Target, a chromate resistance protein from a Chloroflexota bacterium: MKWMTKSGLKVGRIGCAWLIARYIDHQPQFVFCDEADMPAEALRRGAILFHIDGSEYTREGTESSFEVLLRKSNLTKNPALVLLSHIVGTADVKTSPHQRPEGAGLRALCDGLGWRYPDDDNQIIVEGFSYYDSFYQWCERQVALGRN

Starting design, a 93-residue minibinder: GKLPMTPETREQTKKNYDYVIFIIRFAQKYPLTEKQMIAFIEAILQLLELIVKYAPIDESIKTIVEAMIKNKVKDPKKKEELLKRLEEVFAKN

The predicted pose of the binder on its target:
Amino acid sequence: MKWMTKSGLKVGRIGCAWLIARYIDHQPQFVFCDEADMPAEALRRGAILFHIDGSEYTREGTESSFEVLLRKSNLTKNPALVLLSHIVGTADVKTSPHQRPEGAGLRALCDGLGWRYPDDDNQIIVEGFSYYDSFYQWCERQVALGRN
Amino acid sequence: GKLPMTPETREQTKKNYDYVIFIIRFAQKYPLTEKQMIAFIEAILQLLELIVKYAPIDESIKTIVEAMIKNKVKDPKKKEELLKRLEEVFAKN
């Protein structure tokens, strides 16, 4: 399926794209465009919006778009994904109740990707997915040790 | 008359209607160029043309879209085209 969000990817949109690619859609196609074009472009391309104000898969209250996407996709039974969602929520939402110390580090890494690839969201996805794969593995280990 | 609705068609028509409302609210929030506004109006009209086959459309939507066209589309030929499309949709309503 086609999935669309705002260009200039940061921690939240990278995380949502990762969650889609690994757990929600077997063959995702990601499209990135300017926010002001996006509602018409999504309709024309048959794409699902994510992490866009007013769309279904976006920030709700203190929940980040990643947390909302996880919950609406019925993935909250996976405690490692829940732990990762608290880390992403901390990184992406100032009012997050979870306050995970790992969030600042993940945000800094994703900001760094944006500075390395200011006009290449596809390259950001390639390297950013590696960050999320590693962090998910770390979350699985924390859950196994009872540290979630 | 209106085409019959299955459960699938009813759900899709509701999603299309909700997306019309989303586009309108998005257009009110963002300062759009004329080109972007035309694209939004065309997307709205495409959805309304699908919806009207199955369900009535609230007349307040006609008023809102008409105002968008009249106030934001400066090209007289494009304005006339879009207003005509809008009238054709609501003639079927």

The site is a helical stretch of the target from Glu35 to Leu43, with neighboring loop residues including Leu49, Asp53 and Gly54. Ala36, Pro39, Ala40 and the leucines offer nonpolar surface, while Glu35, Asp37 and Asp53 are acidic. The binder meets them mainly through its first two helices. All structures and binding effects here are computed, and none was measured. Each change is made in the binder, on the current lead.

The first variant combines Phe26His in helix 1 with Phe40His in helix 2. Phe26 lies against target Glu35 and Pro39, and Phe40 against target Ala36, Pro39 and Ala40. The pair is predicted to bind far better and becomes the current lead. His26 hydrogen-bonds to the target backbone at Glu35 and Ala36, and His40 at Ala36. Histidine may help by combining a flat ring with polar nitrogens, though this variant alone cannot credit either change.

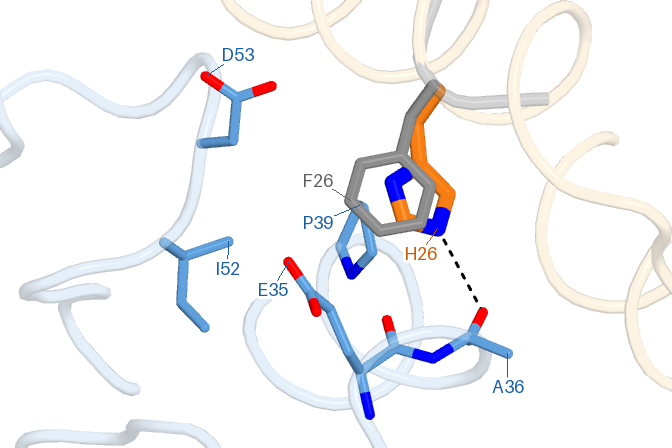
Phe26His, with the old side chain in gray, the new in orange, and target residues including Glu35, Ala36 and Pro39 in blue. These views use one predicted model apiece and draw its polar contacts as dashes; the text counts only contacts that most of the models share.

Lys29Ile and Ala43Asp replace a lysine that forms a salt bridge with target Asp53 and an alanine that touches target Ala40. The variant ranks far lower, and no reliable binding pose emerges. Removing an ion pair and putting a carboxylate against nonpolar surface could both be costly at an acidic site.

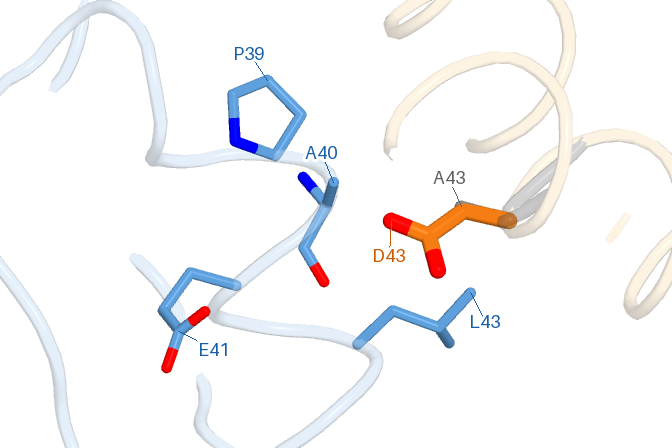
Ala43Asp, overlaid on the earlier design's pose, near target Pro39, Ala40, Glu41 and Leu43.

Tyr19Arg comes with Met68Leu. Tyr19, in helix 1, rests on target Pro39 and hydrogen-bonds to its backbone, while Met68, in helix 3, has no consistent target contact. The result is a large predicted loss, with the binder's placement uncertain. The tyrosine's location makes it the likelier cause, but the effects are not separated.

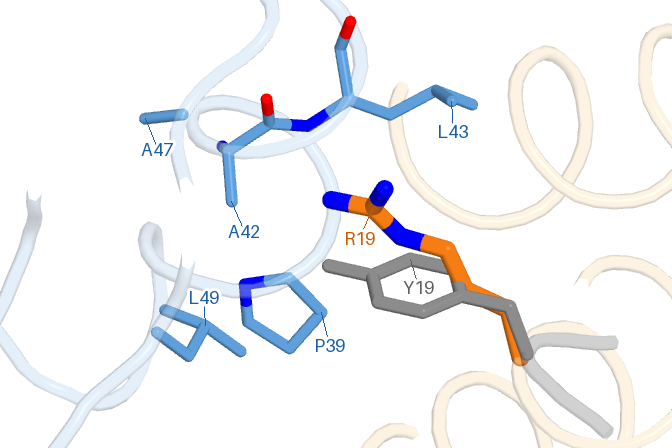
Tyr19Arg beside target Pro39, Leu43 and Leu49.

The next variant carries Phe22Ala and His40Trp. Phe22, in helix 1, spans target Pro39, Leu49, Gly54 and Ser55, and His40 touches target Asp37, Pro39 and Ala40 while bonding to Ala36. The changes are computed to be strongly unfavorable and give no dependable pose. Alanine probably leaves a gap, and tryptophan may crowd the target helix.

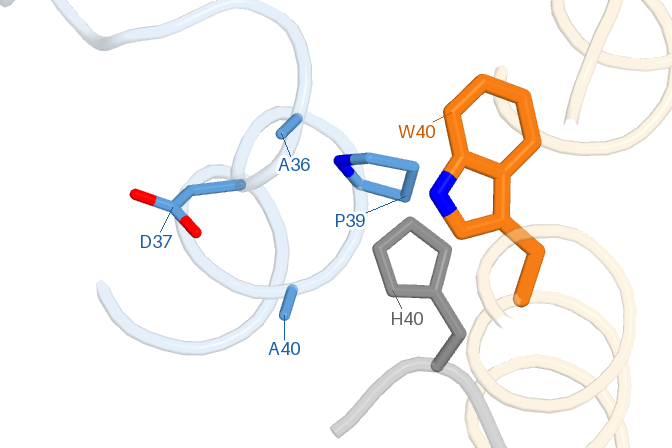
His40Trp with target Ala36, Asp37, Pro39 and Ala40.

Leu47Phe alters the helix 2 residue that meets target Leu43. It is predicted to bind far worse. The complex cannot be modelled with confidence, so poor fit of the larger, stiffer ring is only an inference.

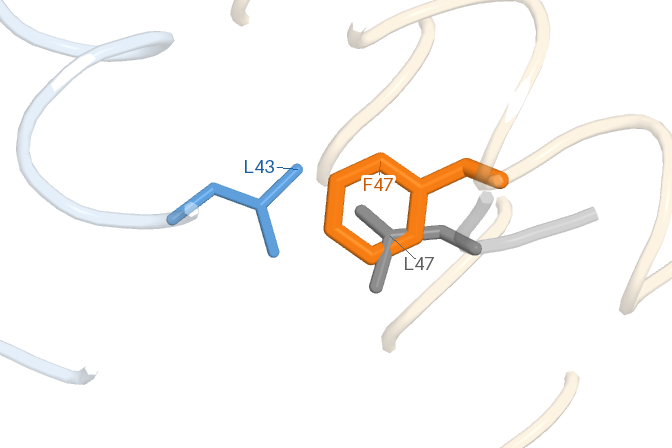
Leu47Phe next to target Leu43.

Phe22Trp and Ala39Glu change the ring that bridges target Pro39 and the loop, and an alanine that only grazes target Ala40. Together they are expected to reduce affinity greatly, and no clear binding mode is found. Extra ring bulk, added negative charge or both may be responsible.

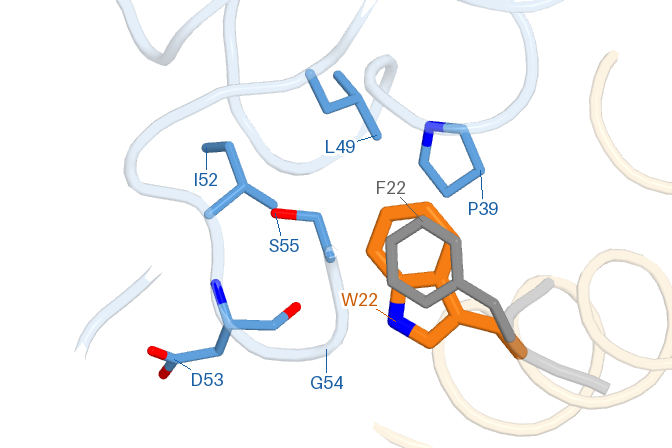
Phe22Trp with target Pro39, Leu49, Gly54 and Ser55.

His26Phe restores the starting residue in place of the histidine bonded to the backbone of target Glu35 and Ala36. This is a large predicted gain, and the variant becomes the current lead. Phe26 sits on target Ala36 and Pro39, and binder His40 shifts its backbone hydrogen bond from target Ala36 to Ala40. A nonpolar ring seems worth more here than hydrogen bonds, perhaps because burying histidine means stripping away water. Only Phe40His now differs from the start, which isolates it as a favorable change.

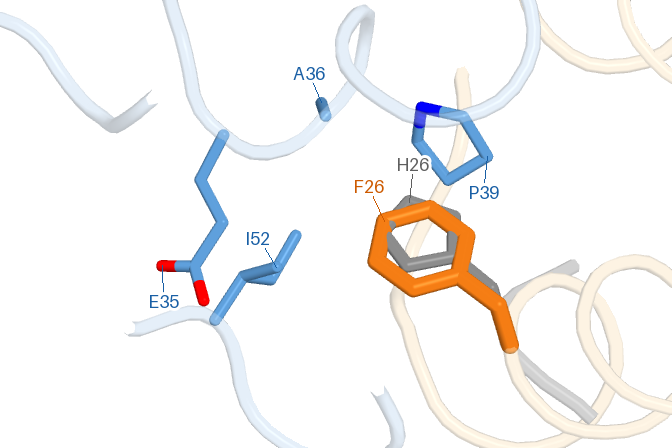
His26Phe near target Glu35, Ala36 and Pro39.

Phe26Ile puts a branched side chain where the ring covers target Ala36 and Pro39. It ranks far lower. Ile26 touches both residues and binder Ile23 reaches target Pro39, but the binder loses the Lys29 salt bridge, the Phe22 contact with target Ser55 and the His40 contact with target Pro39. The different shape may reseat the whole interface.

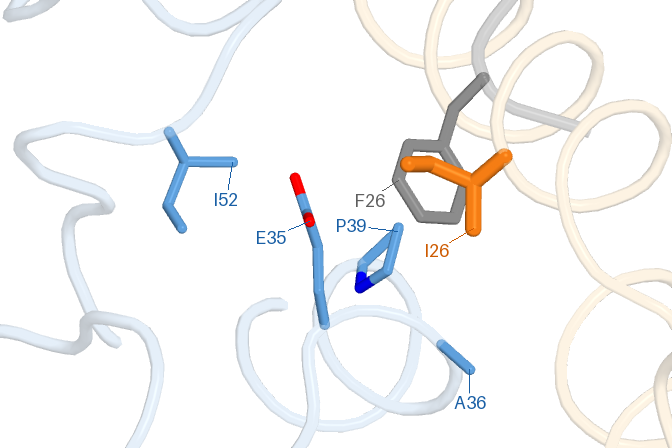
Phe26Ile near target Glu35, Ala36 and Pro39.

Gln36Asn shortens the helix 2 amide that hydrogen-bonds to target Asp37. The predicted loss is large. Asn36 keeps that bond, yet binder Lys29 no longer pairs with target Asp53. Reaching the same partner with a shorter side chain may pull the binder out of position.

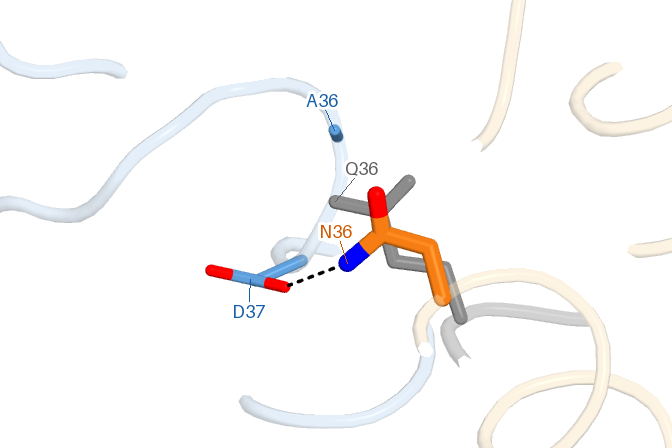
Gln36Asn beside target Ala36 and Asp37.

Tyr19Phe is paired with Gln46Met. Tyr19 contacts target Pro39 and Leu49 and bonds to the proline's backbone, while Gln46, in helix 2, just brushes target Leu43. The variant is predicted to bind far worse. Phe19 retains the packing without the hydrogen bond, and Met46 settles against target Leu43. The missing hydroxyl is a plausible cause, although methionine may contribute.

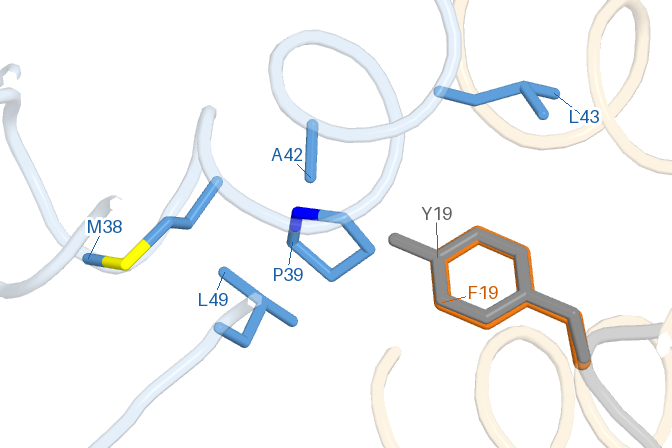
Tyr19Phe with target Pro39, Leu43 and Leu49.

Tyr30Glu and Gln36Tyr replace a loop tyrosine hydrogen-bonded to target Glu35 and the glutamine bonded to target Asp37. The combination is computed to be highly unfavorable. Both bonds disappear: Glu30 lies close to the negative charge of target Glu35, and Tyr36 simply leans on target Ala36 and Asp37. Repulsion probably adds to the cost of the lost bonds.

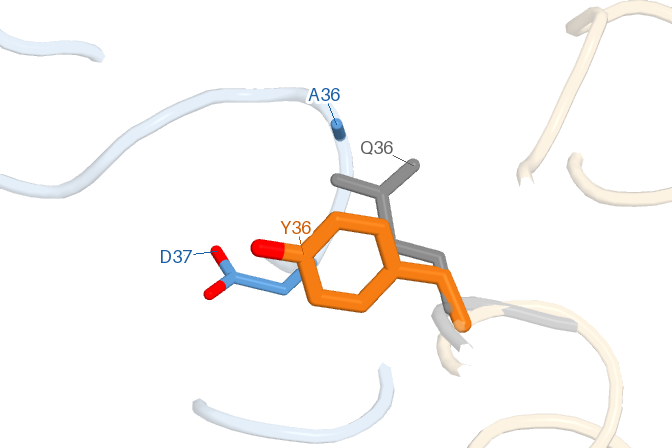
Gln36Tyr beside target Ala36 and Asp37.

Phe26Val and Leu32Ile change the ring over target Ala36 and Pro39 and a loop leucine that touches the same alanine. A large drop in affinity is expected. Val26 keeps the ring's partners, but Ile32 has no steady contact. Binder His40 loses touch with target Pro39, and its hydrogen bond returns to target Ala36. As with Phe26Ile, a branched side chain may substitute poorly for the ring, though neither change is isolated here.

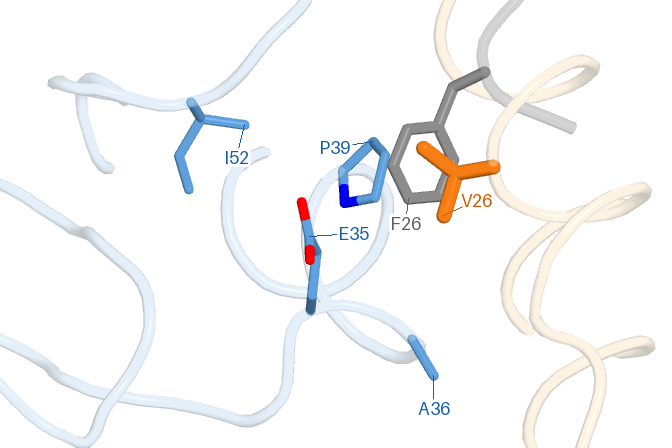
Phe26Val near target Glu35, Ala36 and Pro39.

Gln46Glu adds a charge where glutamine hardly reaches target Leu43. The variant ranks about the same, and the current lead stays. Glu46 makes equally little contact, so its charge probably remains in water.

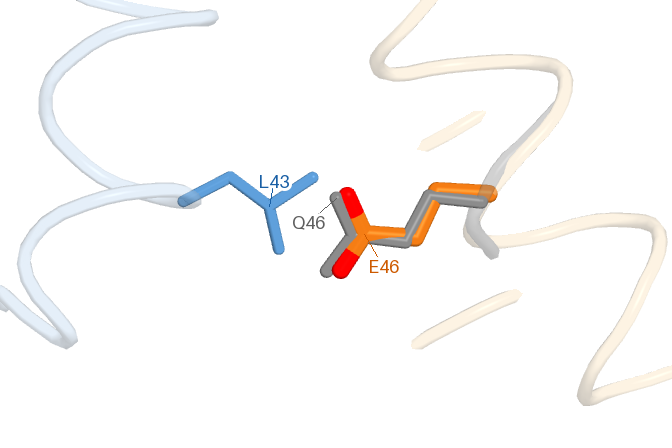
Gln46Glu next to target Leu43.

Tyr19Arg, now alone, replaces the ring that touches target Pro39 and Leu49 and bonds to the proline's backbone. It is predicted to bind worse. Arg19 trades these interactions for contact with target Leu43, while binder His40 leaves target Asp37 and moves its bond to target Ala36. A flexible, charged chain apparently cannot replace tyrosine's ring and hydroxyl.

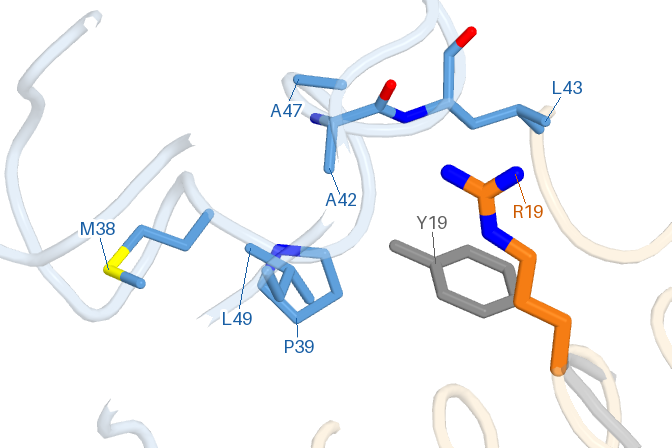
Tyr19Arg with target Met38, Pro39, Leu43 and Leu49.

Tyr30Phe and His40Phe remove the polar groups that bond to target Glu35 and to the backbone of target Ala40. The variant ranks far lower. Both rings still touch the target, but neither hydrogen-bonds, and binder Ala43 loses contact with target Ala40. This fits the predicted benefit of His40 and leaves the share of Tyr30 unresolved.

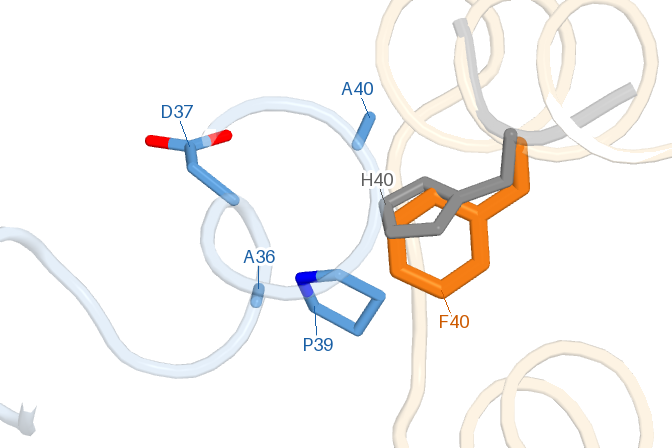
His40Phe with target Ala36, Asp37, Pro39 and Ala40.

The best design overall differs from the start only by Phe40His, has a confidently modelled interface and is predicted to bind far better: GKLPMTPETREQTKKNYDYVIFIIRFAQKYPLTEKQMIAHIEAILQLLELIVKYAPIDESIKTIVEAMIKNKVKDPKKKEELLKRLEEVFAKN

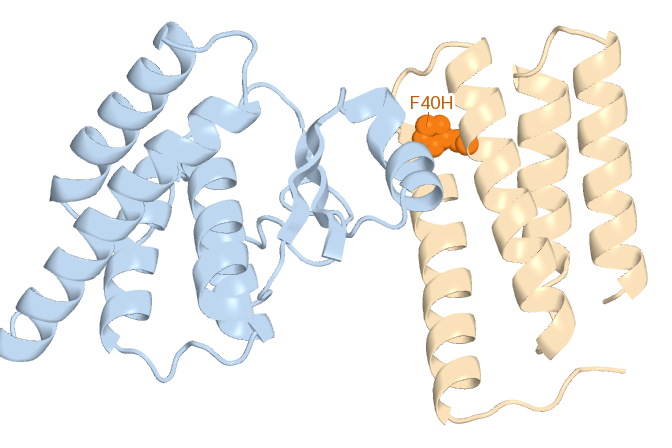
The final complex, with the target in pale blue, the binder in pale orange and the changed side chain, binder His40, as orange spheres.

The predictions favor a binder that surrounds target Pro39 with rings: Tyr19, which also bonds to the backbone, Phe22, which extends to the target loop, nonpolar Phe26, and His40, which both packs and hydrogen-bonds. Around them, they favor a partner for each acid, with binder Lys29 for target Asp53, Tyr30 for target Glu35 and Gln36 for target Asp37. Binder Leu32, Ala43 and Leu47 supply aliphatic contacts.

Single changes support the choices at binder positions 19, 26, 36, 40 and 47, while the rest depend on paired changes and modelled contacts. Position 46 tolerates glutamate. The predictions argue against histidine or branched residues at 26, arginine at 19, a shorter amide at 36 and phenylalanine at 47. Less directly, they disfavor tryptophan at 22 or 40 and new acids facing the target's alanines or carboxylates.